The nanobody in this run covered a surface of a DNA-binding protein from Actinomycetota made of several β-strands and their neighboring loops, with small hydrophobic patches set among charged side chains.

Target: MSLKPIDPEIMELAEGEVRLLGGRCGSCGEITFPRRDSCPTCGADGVQPVRLADRGVLWSWTIQRFPPPSPPYLPDGDDFTPFGLGYVELPGEVIVETRLTESDPARLHIGMPMRLTGVEVPAETDSAAITFAFAPEHEEGS

Starting nanobody: EVQLVESGGGVVQPGGSLRLSCVASRIILRLKDTAWYRQTPGNQRDWLATIFIGGAILYADSVKGRFTVSRDNAKNTVYLQMNSLRPEDTALYYCRDNTNGYWGQGTLVTVSS

Structure prediction before any mutation:
Amino acid sequence: MSLKPIDPEIMELAEGEVRLLGGRCGSCGEITFPRRDSCPTCGADGVQPVRLADRGVLWSWTIQRFPPPSPPYLPDGDDFTPFGLGYVELPGEVIVETRLTESDPARLHIGMPMRLTGVEVPAETDSAAITFAFAPEHEEGS
Amino acid sequence: EVQLVESGGGVVQPGGSLRLSCVASRIILRLKDTAWYRQTPGNQRDWLATIFIGGAILYADSVKGRFTVSRDNAKNTVYLQMNSLRPEDTALYYCRDNTNGYWGQGTLVTVSS
């Protein structure tokens, strides 16, 4: 497999599908993403890896319309493409901060069904990597 | 009811090429995450490749470098370009709409001398 997950601690690629890796506390049952070594709610150390749901609902969103302000700003790359950012609530689990594949505000609304997918991003080597994103599960108007 | 239709299968000699198409019916308005599988009699379907809605593509090691996936959104079609075909590539080839879980009926590829 030539493409690797951007962070194998928080996601995996299995048979061409993306899975998120969270944590479940063995003591209190709290689910977290990313997984942590100890439970942030009760402090227990018995946090076990768990694959999270691959569907949820859009809890909030925004559109990143500008490149990050960063002096000095290098002028050799002006090809910024706006992208969606948001939070997707995985039912009974956790709210995940995520990139969205939809960037048109007219096609986004709170509560809409969302499905986990992968997007290619640059890696520090000559290869690319896959990070996770959520996409609308159904078509929203034309 | 058939949601996906594969085509482009046939008989080809070793070393040859074929291009398969996976066309979604109008009920599937736009293909999103889409995968290719193949199956020989008596075996489970083997995953070959996935193209994500954003365009990233993953390949199984067994076909990397020989098979290429592409998408044409205007035709609601995903393609599998198969090069350097070998007799062990003989199989029924399926596409799958990973978003909705739909499978096509398959297209047969036979590689024989």

Numbering is sequential along each chain and follows no antibody scheme. All structures here, and every gain, loss or tie, are computed estimates rather than measurements.

At the start, the binder's CDR2 lay against the target's Gly16, Val18 and Gly118, CDR1 reached Thr117 and the C-terminal tail, and CDR3 met Glu17, Arg55 and Arg115.

## Design 1: position 33

With serine swapped in for Asp33 in CDR1, predicted binding ended up far weaker than at the start. Aspartate had hydrogen-bonded to the target's Thr117, whereas serine only grazed Gly118, and the binder adopted a different pose. The carboxylate probably helped anchor it.

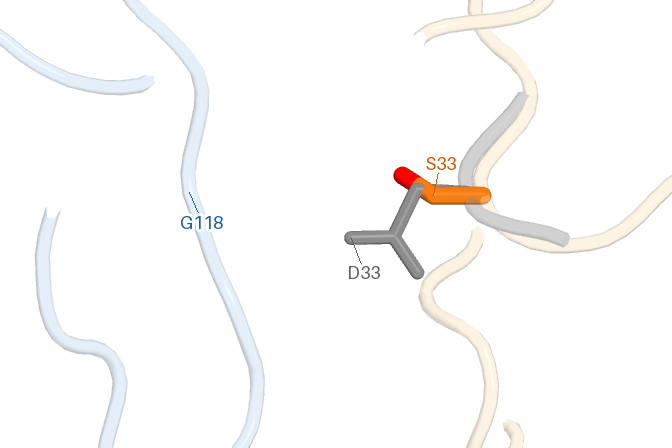
Serine in place of Asp33 near target Gly118, with the old binder laid onto the new pose (old side chain gray, new orange, target blue). The close-ups each come from a single predicted structure, whose polar contacts are dashed; the text counts only contacts that most of the models share.

## Design 2: position 100

Predicted binding with aspartate in place of Asn100 in CDR3 was better than that of the running best. Asparagine had no lasting partner, but the similarly sized, charged aspartate formed a salt bridge with the target's Arg55, a plausible source of the gain. The swap was kept.

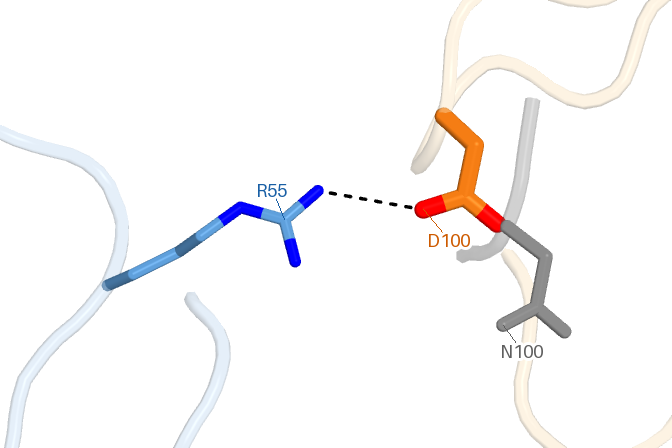
Aspartate in place of Asn100, with target Arg55.

## Design 3: position 99

For aspartate in place of Thr99 in CDR3, the computed result was weaker binding. The residue kept its backbone hydrogen bond to the target's Arg55 and its packing on Arg115, and both it and the binder's Asp33 gained salt bridges to Arg115. These contacts don't explain the loss, and threonine stayed.

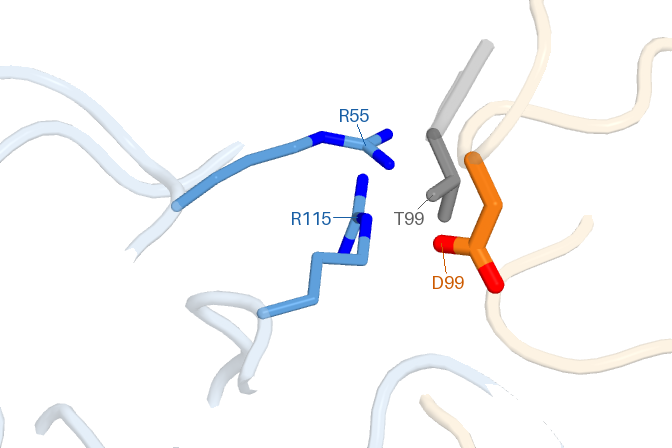
Aspartate in place of Thr99, with target Arg55 and Arg115.

## Design 4: positions 33, 53 and 99

Consider glutamine in place of Asp33, threonine in place of Ile53 and isoleucine in place of Thr99. Predicted affinity fell far below the running best. In a different pose, position 33 lost its hydrogen bond to the target's Thr117, position 53 left Thr117 and Ala135, and position 99 left Arg55 and Arg115. Losing Asp33 may have sufficed, as in design 1.

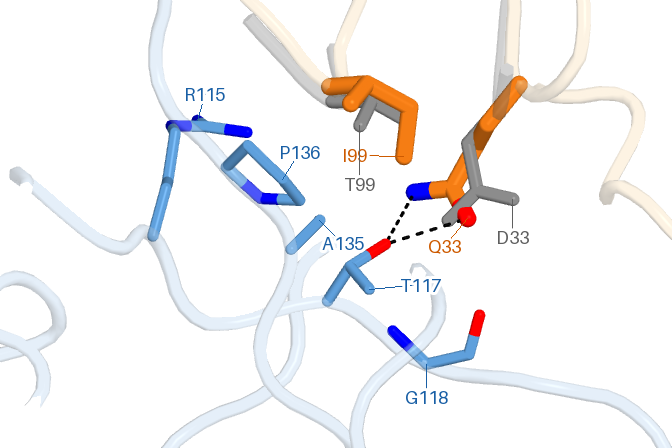
Isoleucine in place of Thr99 and glutamine in place of Asp33 near target Arg115, Thr117 and Gly118, with the old binder laid onto the new pose.

## Design 5: position 57

With lysine in place of Ile57 in CDR2, the prediction was improved binding. Both side chains merely brushed the target's N-terminus, but the binder's Tyr59 gained backbone hydrogen bonds to the target's Ser2. The benefit was therefore probably indirect, and lysine was carried forward.

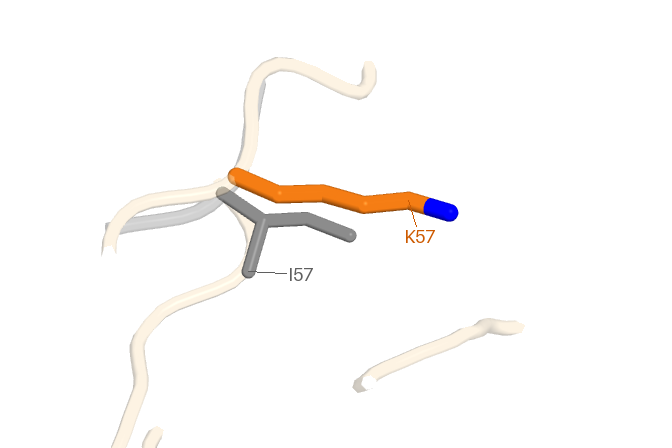
Lysine in place of Ile57, with no target residue near enough to draw.

## Design 6: positions 31, 53 and 56

Given phenylalanine in place of Leu31, valine in place of Ile53 and leucine in place of Ala56, the design was expected to fall short of the running best. Phe31 gained contacts with the target's Arg115 and Glu139, and Leu56 with Leu3, Glu120 and Ile130. However, the shorter Val53 lost Ala135, and the binder's hold on Met1 and Ser2 loosened, perhaps outweighing the added packing.

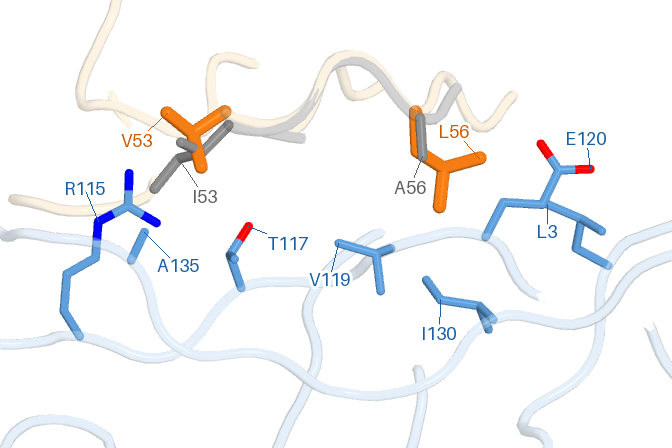
Leucine in place of Ala56 and valine in place of Ile53, with target residues including Thr117, Val119 and Ala135.

## Design 7: positions 31, 52 and 56

Swapping in lysine for Leu31, glutamate for Phe52 and proline for Ala56 gave a far weaker predicted binder. No reliable pose emerged, so the new contacts are unknown. Phe52 had covered the target's Gly16, Val18 and Gly118, a patch ill suited to a charge, though proline could also have distorted CDR2.

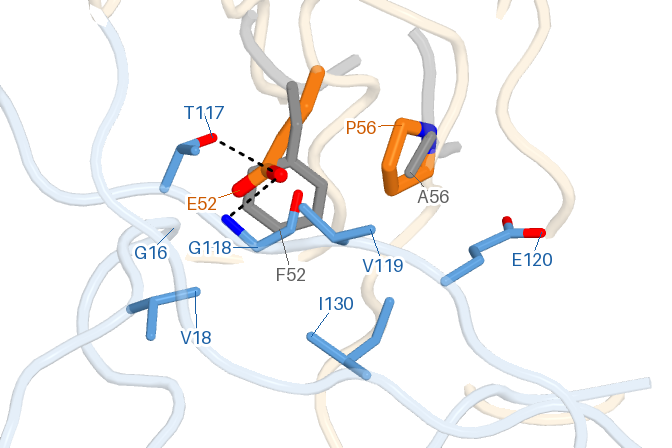
Glutamate in place of Phe52 and proline in place of Ala56, with target residues including Gly16, Val18 and Val119.

## Design 8: positions 30, 56 and 99

Modelled binding with glutamate in place of Arg30, valine in place of Ala56 and asparagine in place of Thr99 was far worse than that of the running best. The charge reversal removed a salt bridge to the target's Glu139, and Asn99 lacked threonine's hydrogen bond to Arg115. Val56 added contact with Glu120, but the hold on Met1 and Ser2 loosened again. No single swap can be blamed.

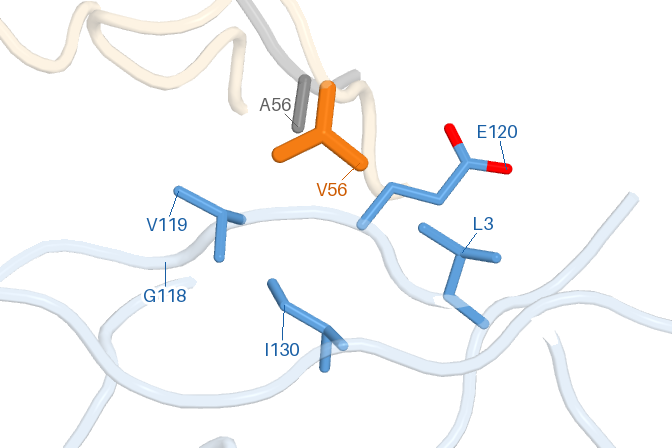
Valine in place of Ala56, with target residues including Val119 and Glu120.

## Design 9: position 31

Glycine in place of Leu31 in CDR1 was computed to weaken binding. Leucine had rested on the target's His138, while glycine only skimmed Glu139. Contacts with Met1, Ser2 and Arg55 were also lost, suggesting that a side chain here steadied the wider interface.

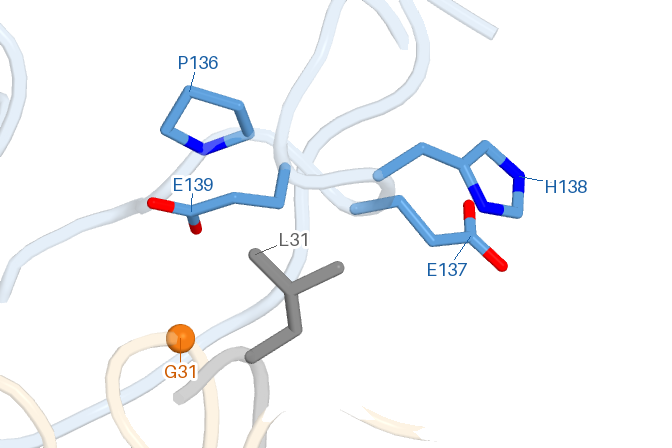
Glycine in place of Leu31, with target Pro136 through Glu139.

## Design 10: position 59

Take serine in place of Tyr59 in CDR2. Predicted affinity was lowered. Tyrosine had packed against the target's Ser2 and bonded to it through the backbone; serine did neither, and nearby packing on Met1 disappeared. The ring probably helped hold the two backbones together.

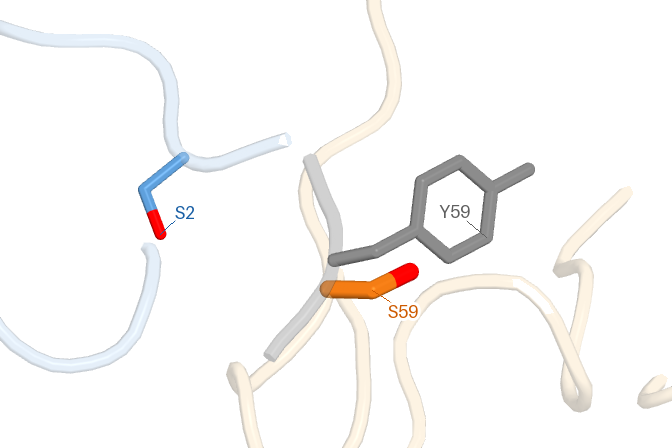
Serine in place of Tyr59, with target Ser2.

## Design 11: positions 31, 52 and 98

With phenylalanine in place of Leu31, tryptophan in place of Phe52 and aspartate in place of Asn98, predicted binding was greatly weakened. Phe31 stayed on the target's His138, and Trp52 additionally reached Leu13 and Ile130 and hydrogen-bonded to the Gly16 backbone. Position 98 lost contact with Glu17, possibly through charge repulsion, and the pose shifted, shedding contacts with Met1 and Ser2.

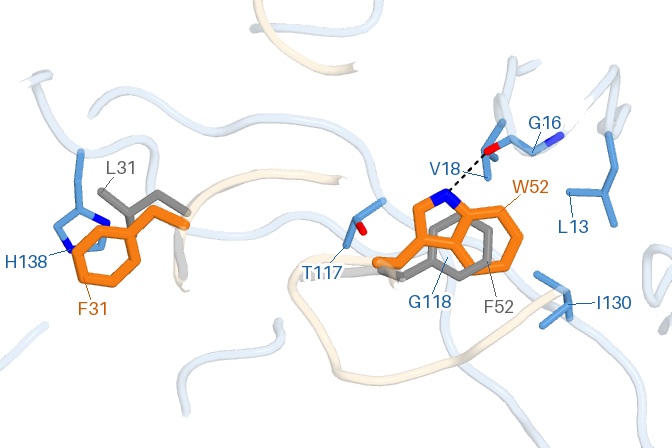
Tryptophan in place of Phe52 and phenylalanine in place of Leu31, with target residues including Gly16, Val18 and His138.

## Design 12: position 31

Given tyrosine in place of Leu31, the design was expected to roughly equal the running best. The ring lay against the target's His138 as leucine had, so either bulky side chain seemed adequate. The binder's Asp100 lost its salt bridge to the target's Arg55, while its Leu58 regained Gly16. Leucine stayed at 31.

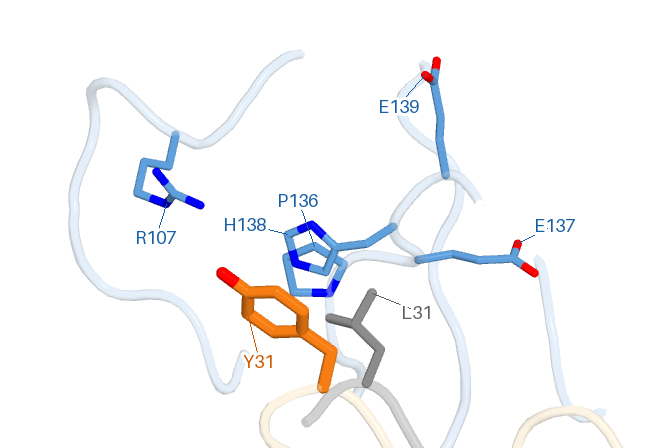
Tyrosine in place of Leu31, with target residues including His138 and Glu139.

## Design 13: positions 31, 54 and 99

Swapping in tyrosine for Leu31, leucine for Gly54 and aspartate for Thr99 gave a stronger predicted binder. Leu54 reached the target's Thr101, where glycine had offered nothing. Tyr31 added a backbone hydrogen bond to Arg115, and Asp99 formed a salt bridge with that arginine. The binder's Val2, Arg26 and Ile27 engaged the target's Glu140 and Gly141, although the Arg55 salt bridge was lost.

Alone, Tyr31 had been neutral and Asp99 unfavorable on an earlier background. Leu54 was never tested alone, so the credit belongs to the combination. All three were kept.

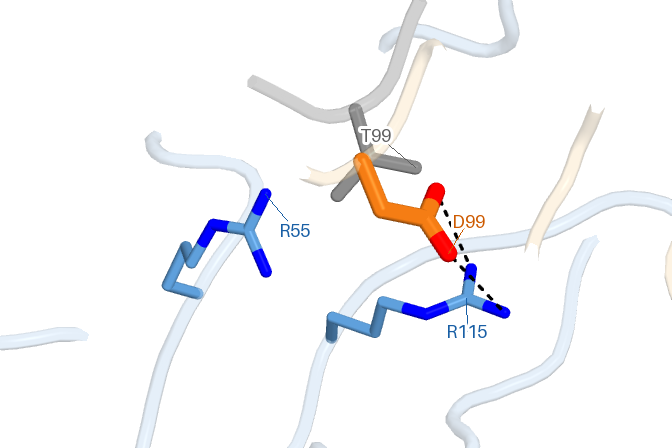
Aspartate in place of Thr99, with target Arg55 and Arg115.

## Design 14: positions 52, 100 and 102

Predicted binding with tryptophan in place of Phe52, asparagine in place of Asp100 and leucine in place of Tyr102 was worse than that of the running best. Trp52 again spread wider and bonded to the backbone of the target's Gly16, but the binder's Thr50 lost its own bond there. Leu102 could not replace tyrosine's hydrogen bond to the target's Glu140. Asn100 removed a like-charge approach to Glu137, but any relief was apparently outweighed.

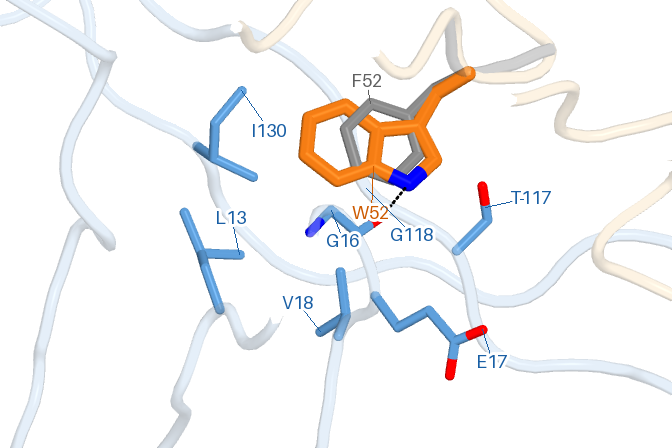
Tryptophan in place of Phe52, with target residues including Leu13, Gly16 and Ile130.

## Design 15: position 32

For arginine in place of Lys32 in CDR1, computed binding was essentially unaltered. Both long, basic residues hydrogen-bonded to the backbone of the target's His138, so they seemed interchangeable. Lysine stayed.

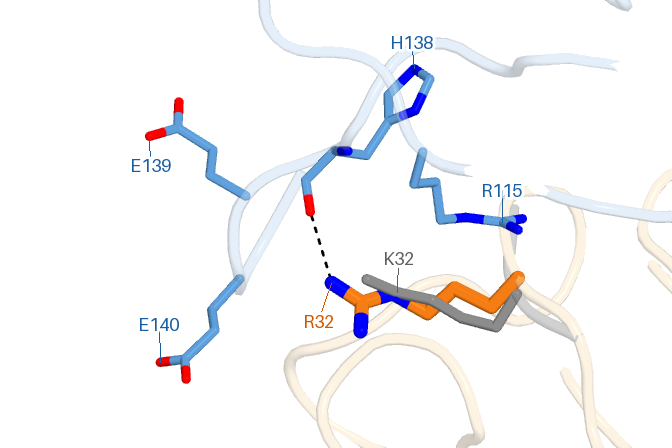
Arginine in place of Lys32, with target Arg115 and His138 through Glu140.

## Design 16: positions 31, 59 and 96

Consider asparagine in place of Tyr31, tryptophan in place of Tyr59 and serine in place of Arg96. Predicted affinity dropped. Asn31 traded packing on the target's His138 for a hydrogen bond to Glu139, Trp59 touched Met1 but kept only one bond to Ser2, and Ser96 gave up the salt bridge to Glu17. Contacts with Glu140 and Gly141 were also lost, and any of these changes could have contributed.

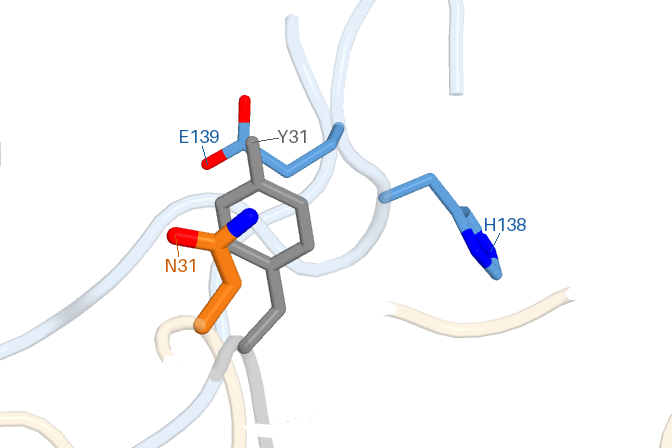
Asparagine in place of Tyr31, with target His138 and Glu139.

## What the target favors

The overall best was design 13, carrying Tyr31, Leu54, Lys57, Asp99 and Asp100. It was predicted to bind far better than the start, with a confidently modelled interface.

Final nanobody: EVQLVESGGGVVQPGGSLRLSCVASRIILRYKDTAWYRQTPGNQRDWLATIFILGAKLYADSVKGRFTVSRDNAKNTVYLQMNSLRPEDTALYYCRDNDDGYWGQGTLVTVSS

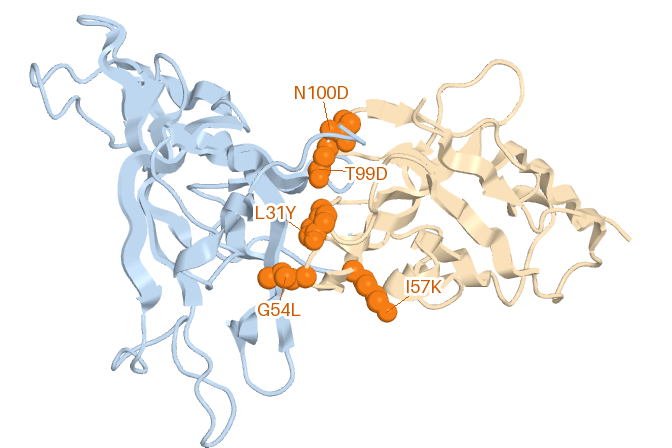
The final complex, with the target pale blue, the binder pale orange and side chains differing from the start as orange spheres.

The predictions favored a binder that crossed the strands and held both ends of the target chain. Single swaps supported aspartate at binder position 33 for the target's Thr117, leucine or tyrosine at 31 against His138, and tyrosine at 59 beside Ser2. Lysine at 57 helped, apparently indirectly, and either basic residue served at 32. Aspartate at 100 helped when introduced, although it ended up near the target's Glu137 without its salt bridge.

Combined swaps suggested, less firmly, keeping the binder's Phe52 on the target's Val18 and Gly118, Ile53 and Leu54 near Thr101, a small residue at 56, Arg96 opposite Glu17 and Tyr102 at Glu140. Asp99 against Arg115 was favored only in combination.

The predictions argued against trimming binder positions 31, 33 or 59 to glycine or serine. Every design that changed 52 or enlarged 56 also fared worse, always alongside other swaps. Extra local contacts were no guarantee of a predicted gain, especially when the hold on the target's N-terminus slipped.